# Fitting a minibinder to a nuclear transport factor 2 family protein

The site on this target, a nuclear transport factor 2 family protein from Actinomycetota, posed a mixed chemical problem. Its strands presented aromatic and aliphatic side chains, while an adjoining helix carried charged ones. A binder had to cover the greasy surface without leaving nearby polar groups short of partners.

Target sequence: MSDELAIRNVVARLAMLSDGGDLEEYVDLFTDDARWDMPGGELQGRDNLLAGAIERRAAGTVGPGSNTRHVIATQTVEVDGDEAVSDAYWQFWVNTATEPSIALFGTYRDRLVRTGGGWKLAHRTIAFG

Starting minibinder, 63 residues: MTRAELEEKFDEALEAADDKDPEMRAIAKKFLKSPFGDNLDLFEKFVKALEEKGIKALSNLLF

Predicted complex (target, then binder):
Amino acid sequence: MSDELAIRNVVARLAMLSDGGDLEEYVDLFTDDARWDMPGGELQGRDNLLAGAIERRAAGTVGPGSNTRHVIATQTVEVDGDEAVSDAYWQFWVNTATEPSIALFGTYRDRLVRTGGGWKLAHRTIAFG
Amino acid sequence: MTRAELEEKFDEALEAADDKDPEMRAIAKKFLKSPFGDNLDLFEKFVKALEEKGIKALSNLLF
Repeated sequence: MSDELAIRNVVARLAMLSDGGDLEEYVDLFTDDARWDMPGGELQGRDNLLAGAIERRAAGTVGPGSNTRHVIATQTVEVDGDEAVSDAYWQFWVNTATEPSIALFGTYRDRLVRTGGGWKLAHRTIAFG
Repeated sequence: MTRAELEEKFDEALEAADDKDPEMRAIAKKFLKSPFGDNLDLFEKFVKALEEKGIKALSNLLF
């Protein structure tokens, strides 16, 4: 599998695992010190990123039964040795079991690093709009 | 709970939040006007999270 394809799979799997997968597999896609920068906040480290995903599941706004989905859309990937940048549009869909609609649109700028366990997310910058 | 009641609670929770992030507040208002606001069960869950944990919890729930 090419590096670009592996990185695209990491970005896709992050959305799919958050929405409906095993959160232990989800957190394994981050580096230990990974960071999310987002409107209104930031999360630093695997434990905090996992806690965020657990909160979304417990609130019922993301995950099985929520009828919501994150969709990764237009994406570019640039690989430079053991580092990479992925830029993607994301969409947050609601009412997915009935009349699906887009509630939010935004961008991810992701920095990824190659590790012994594969490509992992080191830094995600989330923008809205 | 009706949509109007949830909107009022959402506005009250935003005003009560001690975080002064105008970008996140603007995003929250746009979110209410999206098709999300027609799903009252999901909307109520967002309001409860905002009331319990403030505007930073809303950021986490959206992203």

All structures and binding outcomes described here came from computation, and none was measured. Each candidate was made from, and compared with, the best design so far, called the template.

## Helix 2 and the central loop

The first candidate, p.Phe31Trp, left predicted binding about the same. In binder helix 2, Phe31 had rested on target Leu104, and the larger indole also reached target Phe128. The central loop, which joins binder helices 2 and 3, meanwhile lost packing against target Val94 and Ala103, perhaps cancelling the gain. Phe31 stayed.

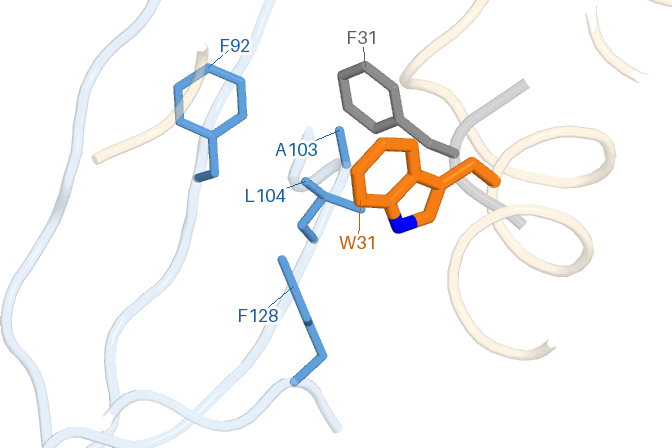
The p.Phe31Trp site, with the old side chain in gray, the new one in orange, and target Phe92, Ala103, Leu104 and Phe128 in blue. Throughout, dashed lines are the polar contacts of just the one model drawn; the text follows the consensus of the predictions, so the two can differ.

With p.Phe36Glu, the modelled interface neither improved nor deteriorated. This loop phenylalanine had lain against target Val94, whereas glutamate found no lasting partner. New packing elsewhere, including binder Leu61 against target Glu55 and Ala59, may have compensated. The mutation was not kept.

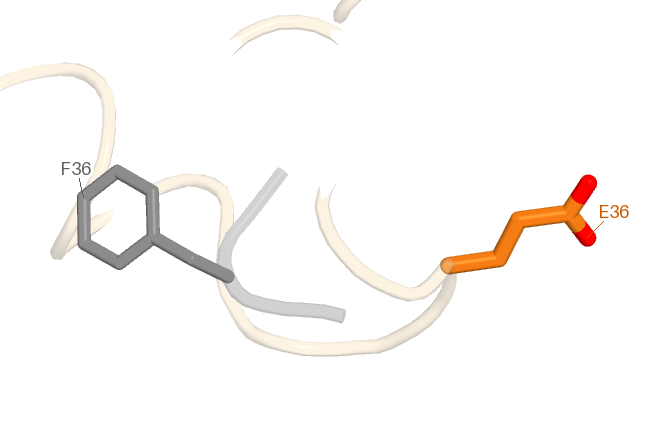
The p.Phe36Glu site, with the old binder laid onto the new pose and no target residue close enough to draw.

The p.Ser34Val candidate was a comparable predicted binder and was also set aside. Serine and valine both met target Ala103 from the loop, so the added hydrophobic bulk found no new partner.

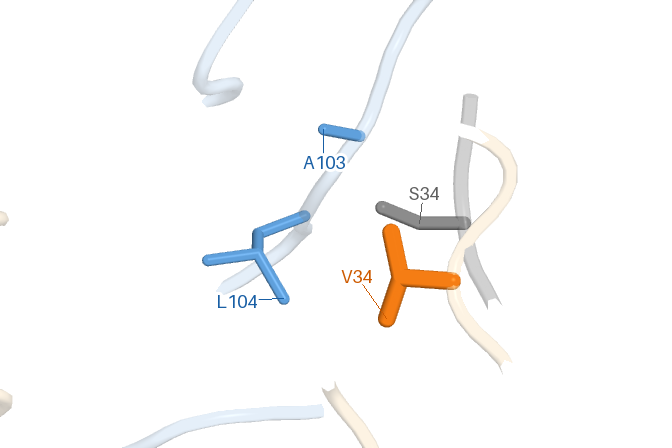
The p.Ser34Val site beside target Ala103 and Leu104.

## Helices 3 and 4

Together, p.Glu7Gln and p.Leu62Val gave a better predicted binder. Position 7, in helix 1, made no steady target contact in either form. In helix 4, Leu62 had touched target Leu104; valine kept that contact, added target Phe92 and formed a backbone hydrogen bond to target His70. The shorter side chain may have let the main chain settle closer, although neither mutation was tested alone. Both entered the template.

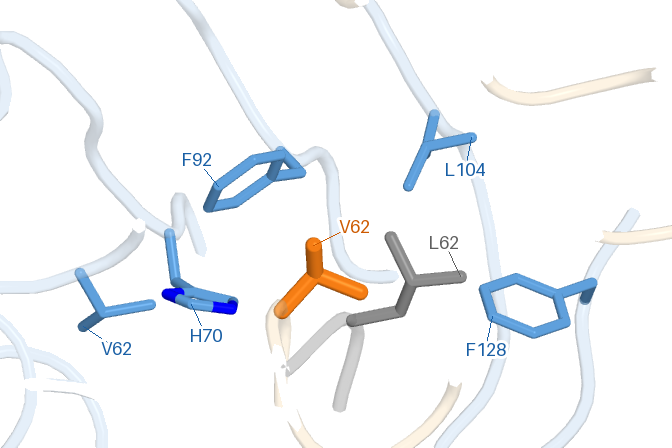
The binder's p.Leu62Val site among target Val62, His70, Phe92, Leu104 and Phe128.

In helix 3, p.Phe46Tyr was predicted to boost binding and was carried forward. Neither the template's phenylalanine nor the tyrosine held a steady target contact, so direct contacts did not explain the gain. Binder Phe31 newly reached target Ala103, and binder Phe36 reached target Thr61, suggesting an indirect adjustment.

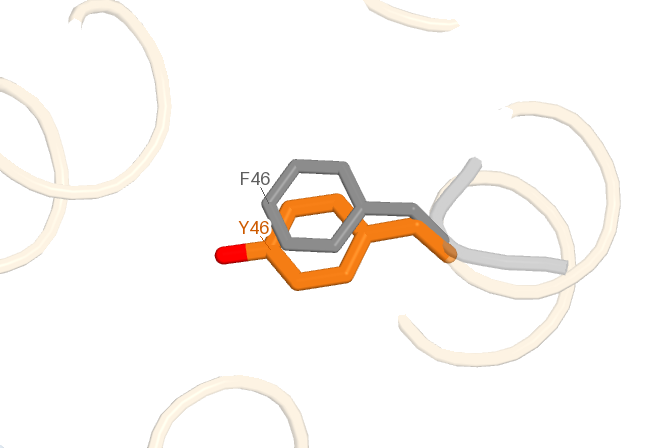
The p.Phe46Tyr site, with no target residue near enough to show.

The modelled interface deteriorated with p.Leu42Ala. From helix 3, leucine had nestled against target Thr68 and Val94, while alanine only grazed target Ala59 and Gly60. A methyl group was probably too short to cover the same patch, and the template kept Leu42.

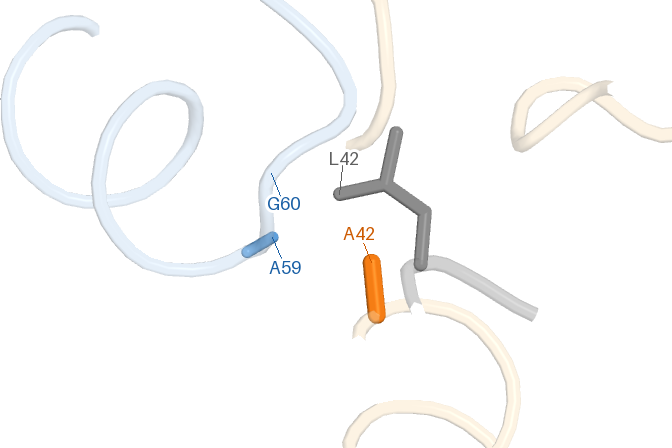
The p.Leu42Ala site near target Ala59 and Gly60, with the old binder laid onto the new pose.

## The central loop and the charged rim

Combining p.Pro35Ala with p.Phe36Met produced a much poorer predicted binder. Binder Pro35 had leaned on target Ser101, and binder Phe36 on target Thr61, Phe92 and Val94. Neither replacement maintained a target contact. Because proline restricts the backbone, its removal may have loosened the loop, but this candidate could not separate the two effects. It was discarded.

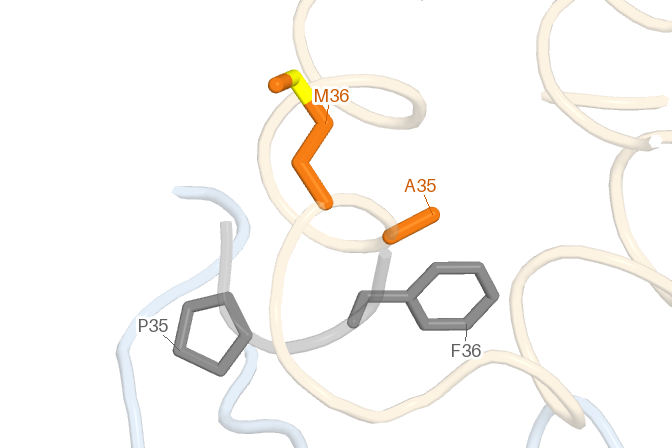
The p.Pro35Ala and p.Phe36Met sites, with the old binder laid onto the new pose and no target residue within drawing range.

The pair p.Lys53Asn and p.Leu61Thr was predicted to diminish binding. Lys53, in binder helix 3, had formed a salt bridge with target Glu55, which the shorter, neutral asparagine scarcely reached. In helix 4, Leu61 had made a backbone hydrogen bond to target Thr61, whereas the new threonine only packed against it. Either lost polar interaction could have mattered, and neither mutation was retained.

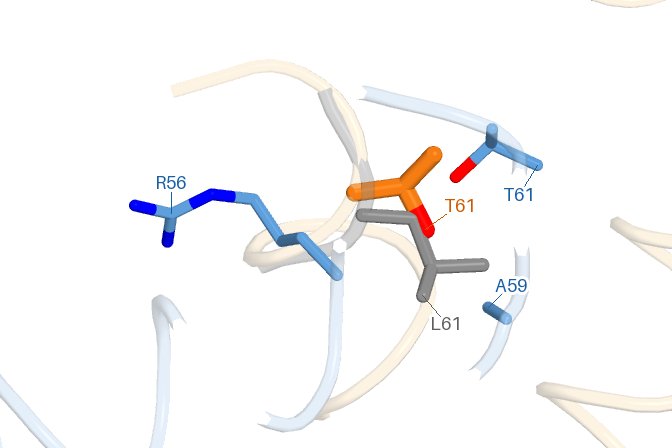
The binder's p.Leu61Thr site with target Arg56, Ala59 and Thr61.

## The aromatic pocket and outlying positions

At the binder's C terminus, p.Phe63Leu improved the modelled interface and joined the template. Phenylalanine had sat among target Trp36, Met38, Pro39, Trp90, Ile126 and Phe128. Leucine kept all but Pro39 and added a backbone hydrogen bond to target His70. Binder Asn60 also gained packing against target Arg56, and binder Ser34 a hydrogen bond to the backbone of target Ala103. A smaller, more flexible hydrophobic group may have fitted this pocket more easily.

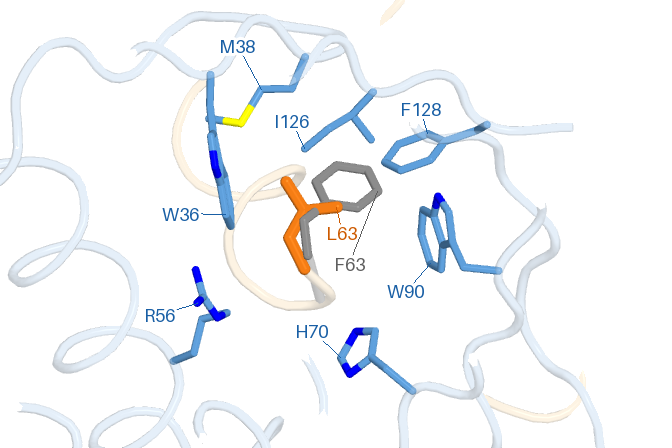
The p.Phe63Leu site surrounded by target Trp36, Met38, Arg56, His70, Trp90, Ile126 and Phe128.

Predicted binding was essentially unchanged by p.Asp38Asn. Neither residue engaged the target steadily from this loop position, which may be why removing the charge mattered little. Asp38 remained.

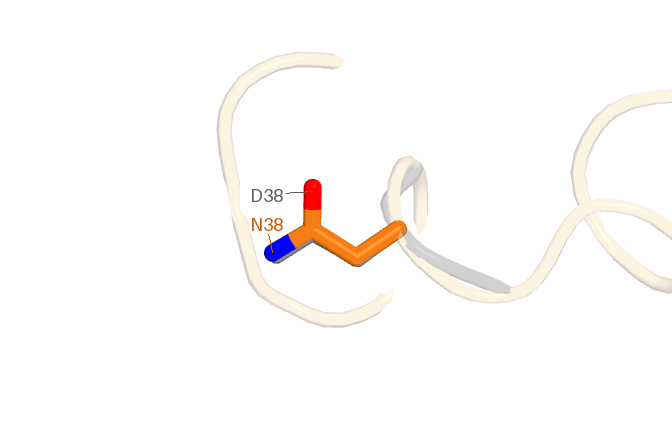
The p.Asp38Asn site, with no target residue close enough to appear.

A candidate carrying p.Glu12Ala and the reversion p.Leu63Phe was a poorer predicted binder and was dropped. Position 12, in helix 1, had no stable target partner before or after. Phe63 regained target Pro39, while binder Asn60 lost its packing against target Arg56. The backbone hydrogen bond to target His70 survived, so that bond alone seemed unlikely to explain leucine's earlier advantage.

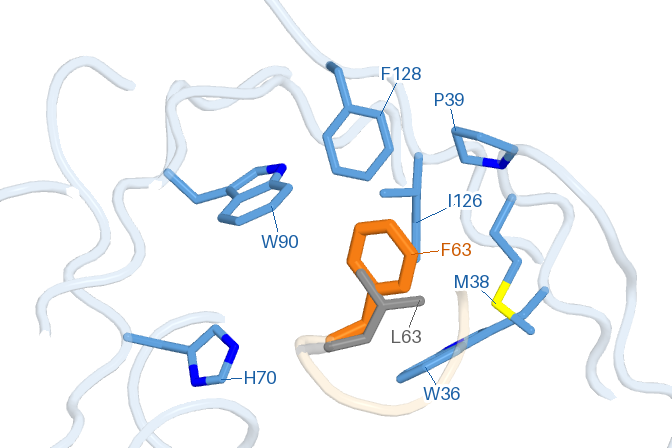
The p.Leu63Phe site with target Trp36, Met38, Pro39, His70, Trp90, Ile126 and Phe128.

## The central loop along the target's strands

The mutation p.Asn39Ser was predicted to diminish binding sharply. Binder Asn39 had hydrogen-bonded to target Asn95, but serine made only glancing contact with it. Its hydroxyl was probably too close to the backbone to span the gap that the amide had bridged. Asn39 was retained.

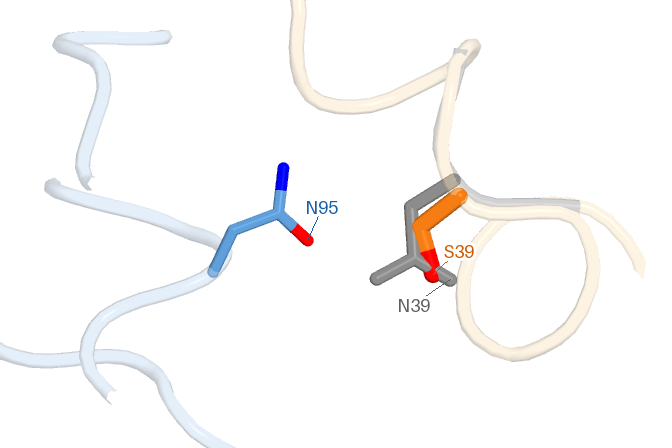
The p.Asn39Ser site next to target Asn95.

On its own, p.Pro35Ala made the modelled interface deteriorate greatly. Alanine lay against target Ala103 instead of Ser101. Its neighbours also suffered: binder Ser34 lost its hydrogen bond and packing with target Ala103, and binder Phe36 lost target Phe92. This supported the idea that proline held the loop in shape, and Pro35 stayed.

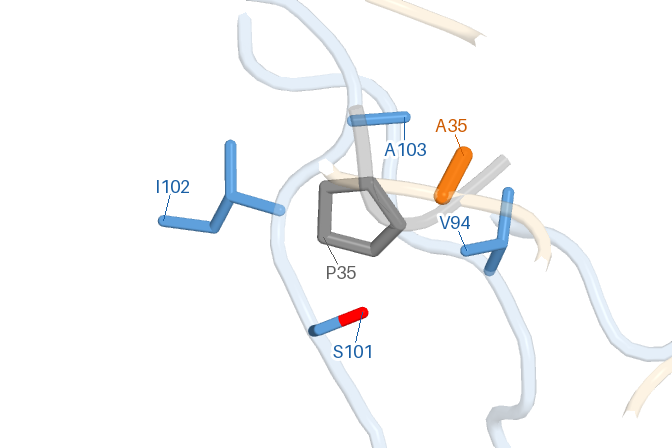
The p.Pro35Ala site with target Val94, Ser101, Ile102 and Ala103.

## The central loop and the C-terminal segment

A far poorer predicted binder resulted from p.Phe36Trp with p.Ser59Phe. In the loop, tryptophan kept target Val94 and gained a backbone hydrogen bond to target Asn95, but lost target Phe92. In helix 4, phenylalanine still met target Phe128 but gave up serine's hydrogen bond to the backbone of target Pro39. Either larger side chain might have shifted the binder, and both were rejected.

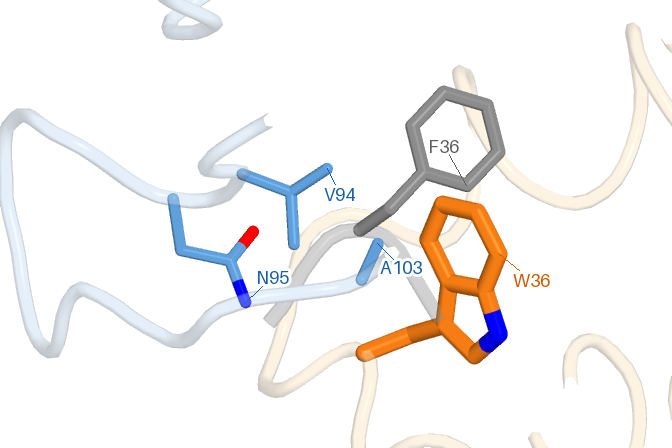
The p.Phe36Trp site near target Val94, Asn95 and Ala103, with the old binder laid onto the new pose.

Introducing p.Ser34Arg and p.Leu61Glu was predicted to diminish binding severely. In the template, Ser34 had hydrogen-bonded to the backbone of target Ala103, and the Leu61 backbone to target Thr61. The candidate could not be placed reliably on the target, so its contacts offered no explanation. Partly burying new charges can be costly, but that remained conjecture. The template stood.

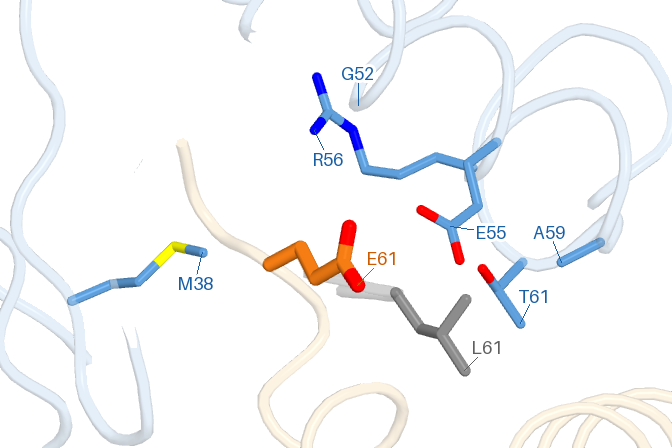
The p.Leu61Glu site, with the variant laid onto the earlier design's pose near target Met38, Gly52, Glu55, Arg56, Ala59 and Thr61.

When p.Thr2Ser accompanied p.Leu63Phe, the modelled interface deteriorated markedly. Position 2, near the binder's N terminus, had no persistent target contact in either form. Phe63 kept the bond to target His70 and gained target Pro39 but lost target Trp36, and binder Asn60 again stopped packing against target Arg56. This agreed with a preference for leucine, though a contribution from position 2 could not be excluded. Neither mutation was adopted.

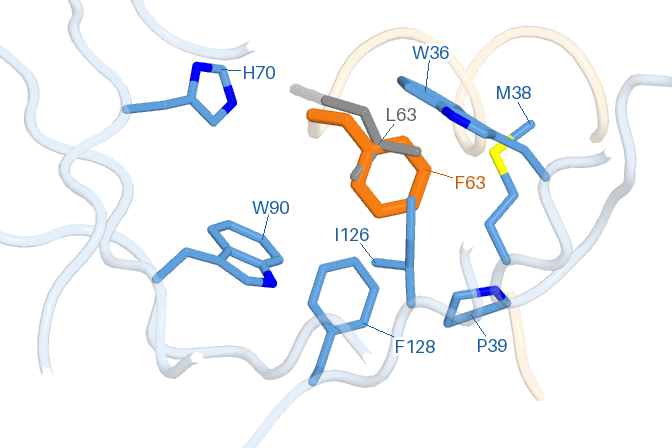
The p.Leu63Phe site amid target Trp36, Met38, Pro39, His70, Trp90, Ile126 and Phe128.

## The whole interface

The best design carried p.Glu7Gln, p.Phe46Tyr, p.Leu62Val and p.Phe63Leu. It was a far better predicted binder than the starting design, and its interface was modelled with confidence.

Final sequence: MTRAELQEKFDEALEAADDKDPEMRAIAKKFLKSPFGDNLDLFEKYVKALEEKGIKALSNLVL

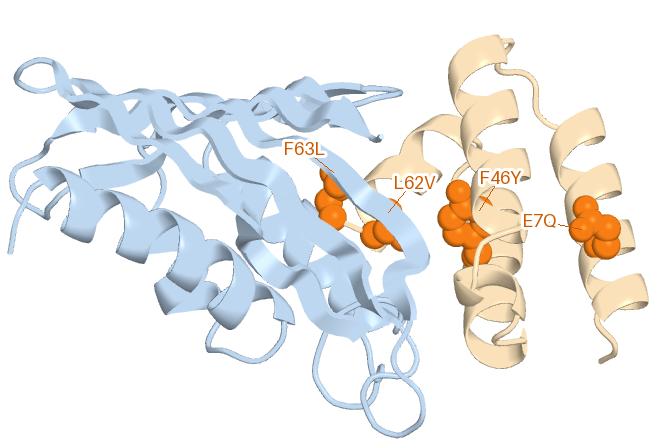
The final complex, with the target in pale blue, the binder in pale orange and side chains that differ from the start as orange spheres.

The predictions favored moderately sized hydrophobic residues at the binder's C terminus. Leucine suited position 63, in the pocket lined by target Trp36, Trp90 and Phe128. Valine at 62, tested only alongside Gln7, lay against target Phe92, and both residues bonded to target His70 through their backbones. In helix 3, the predictions preferred leucine's reach at 42 and, for less evident reasons, tyrosine at 46.

In the central loop, they favored a rigid proline at 35 and an amide at 39 able to reach target Asn95. Paired mutations gave weaker support for keeping the salt bridge from binder Lys53 to target Glu55 and small hydroxyl side chains at 34 and 59. The changes to avoid were shortening binder Leu42 or Asn39, removing Pro35 and restoring the ring at 63, while larger aromatics at 31, 36 and 59 brought no predicted benefit in the candidates tried.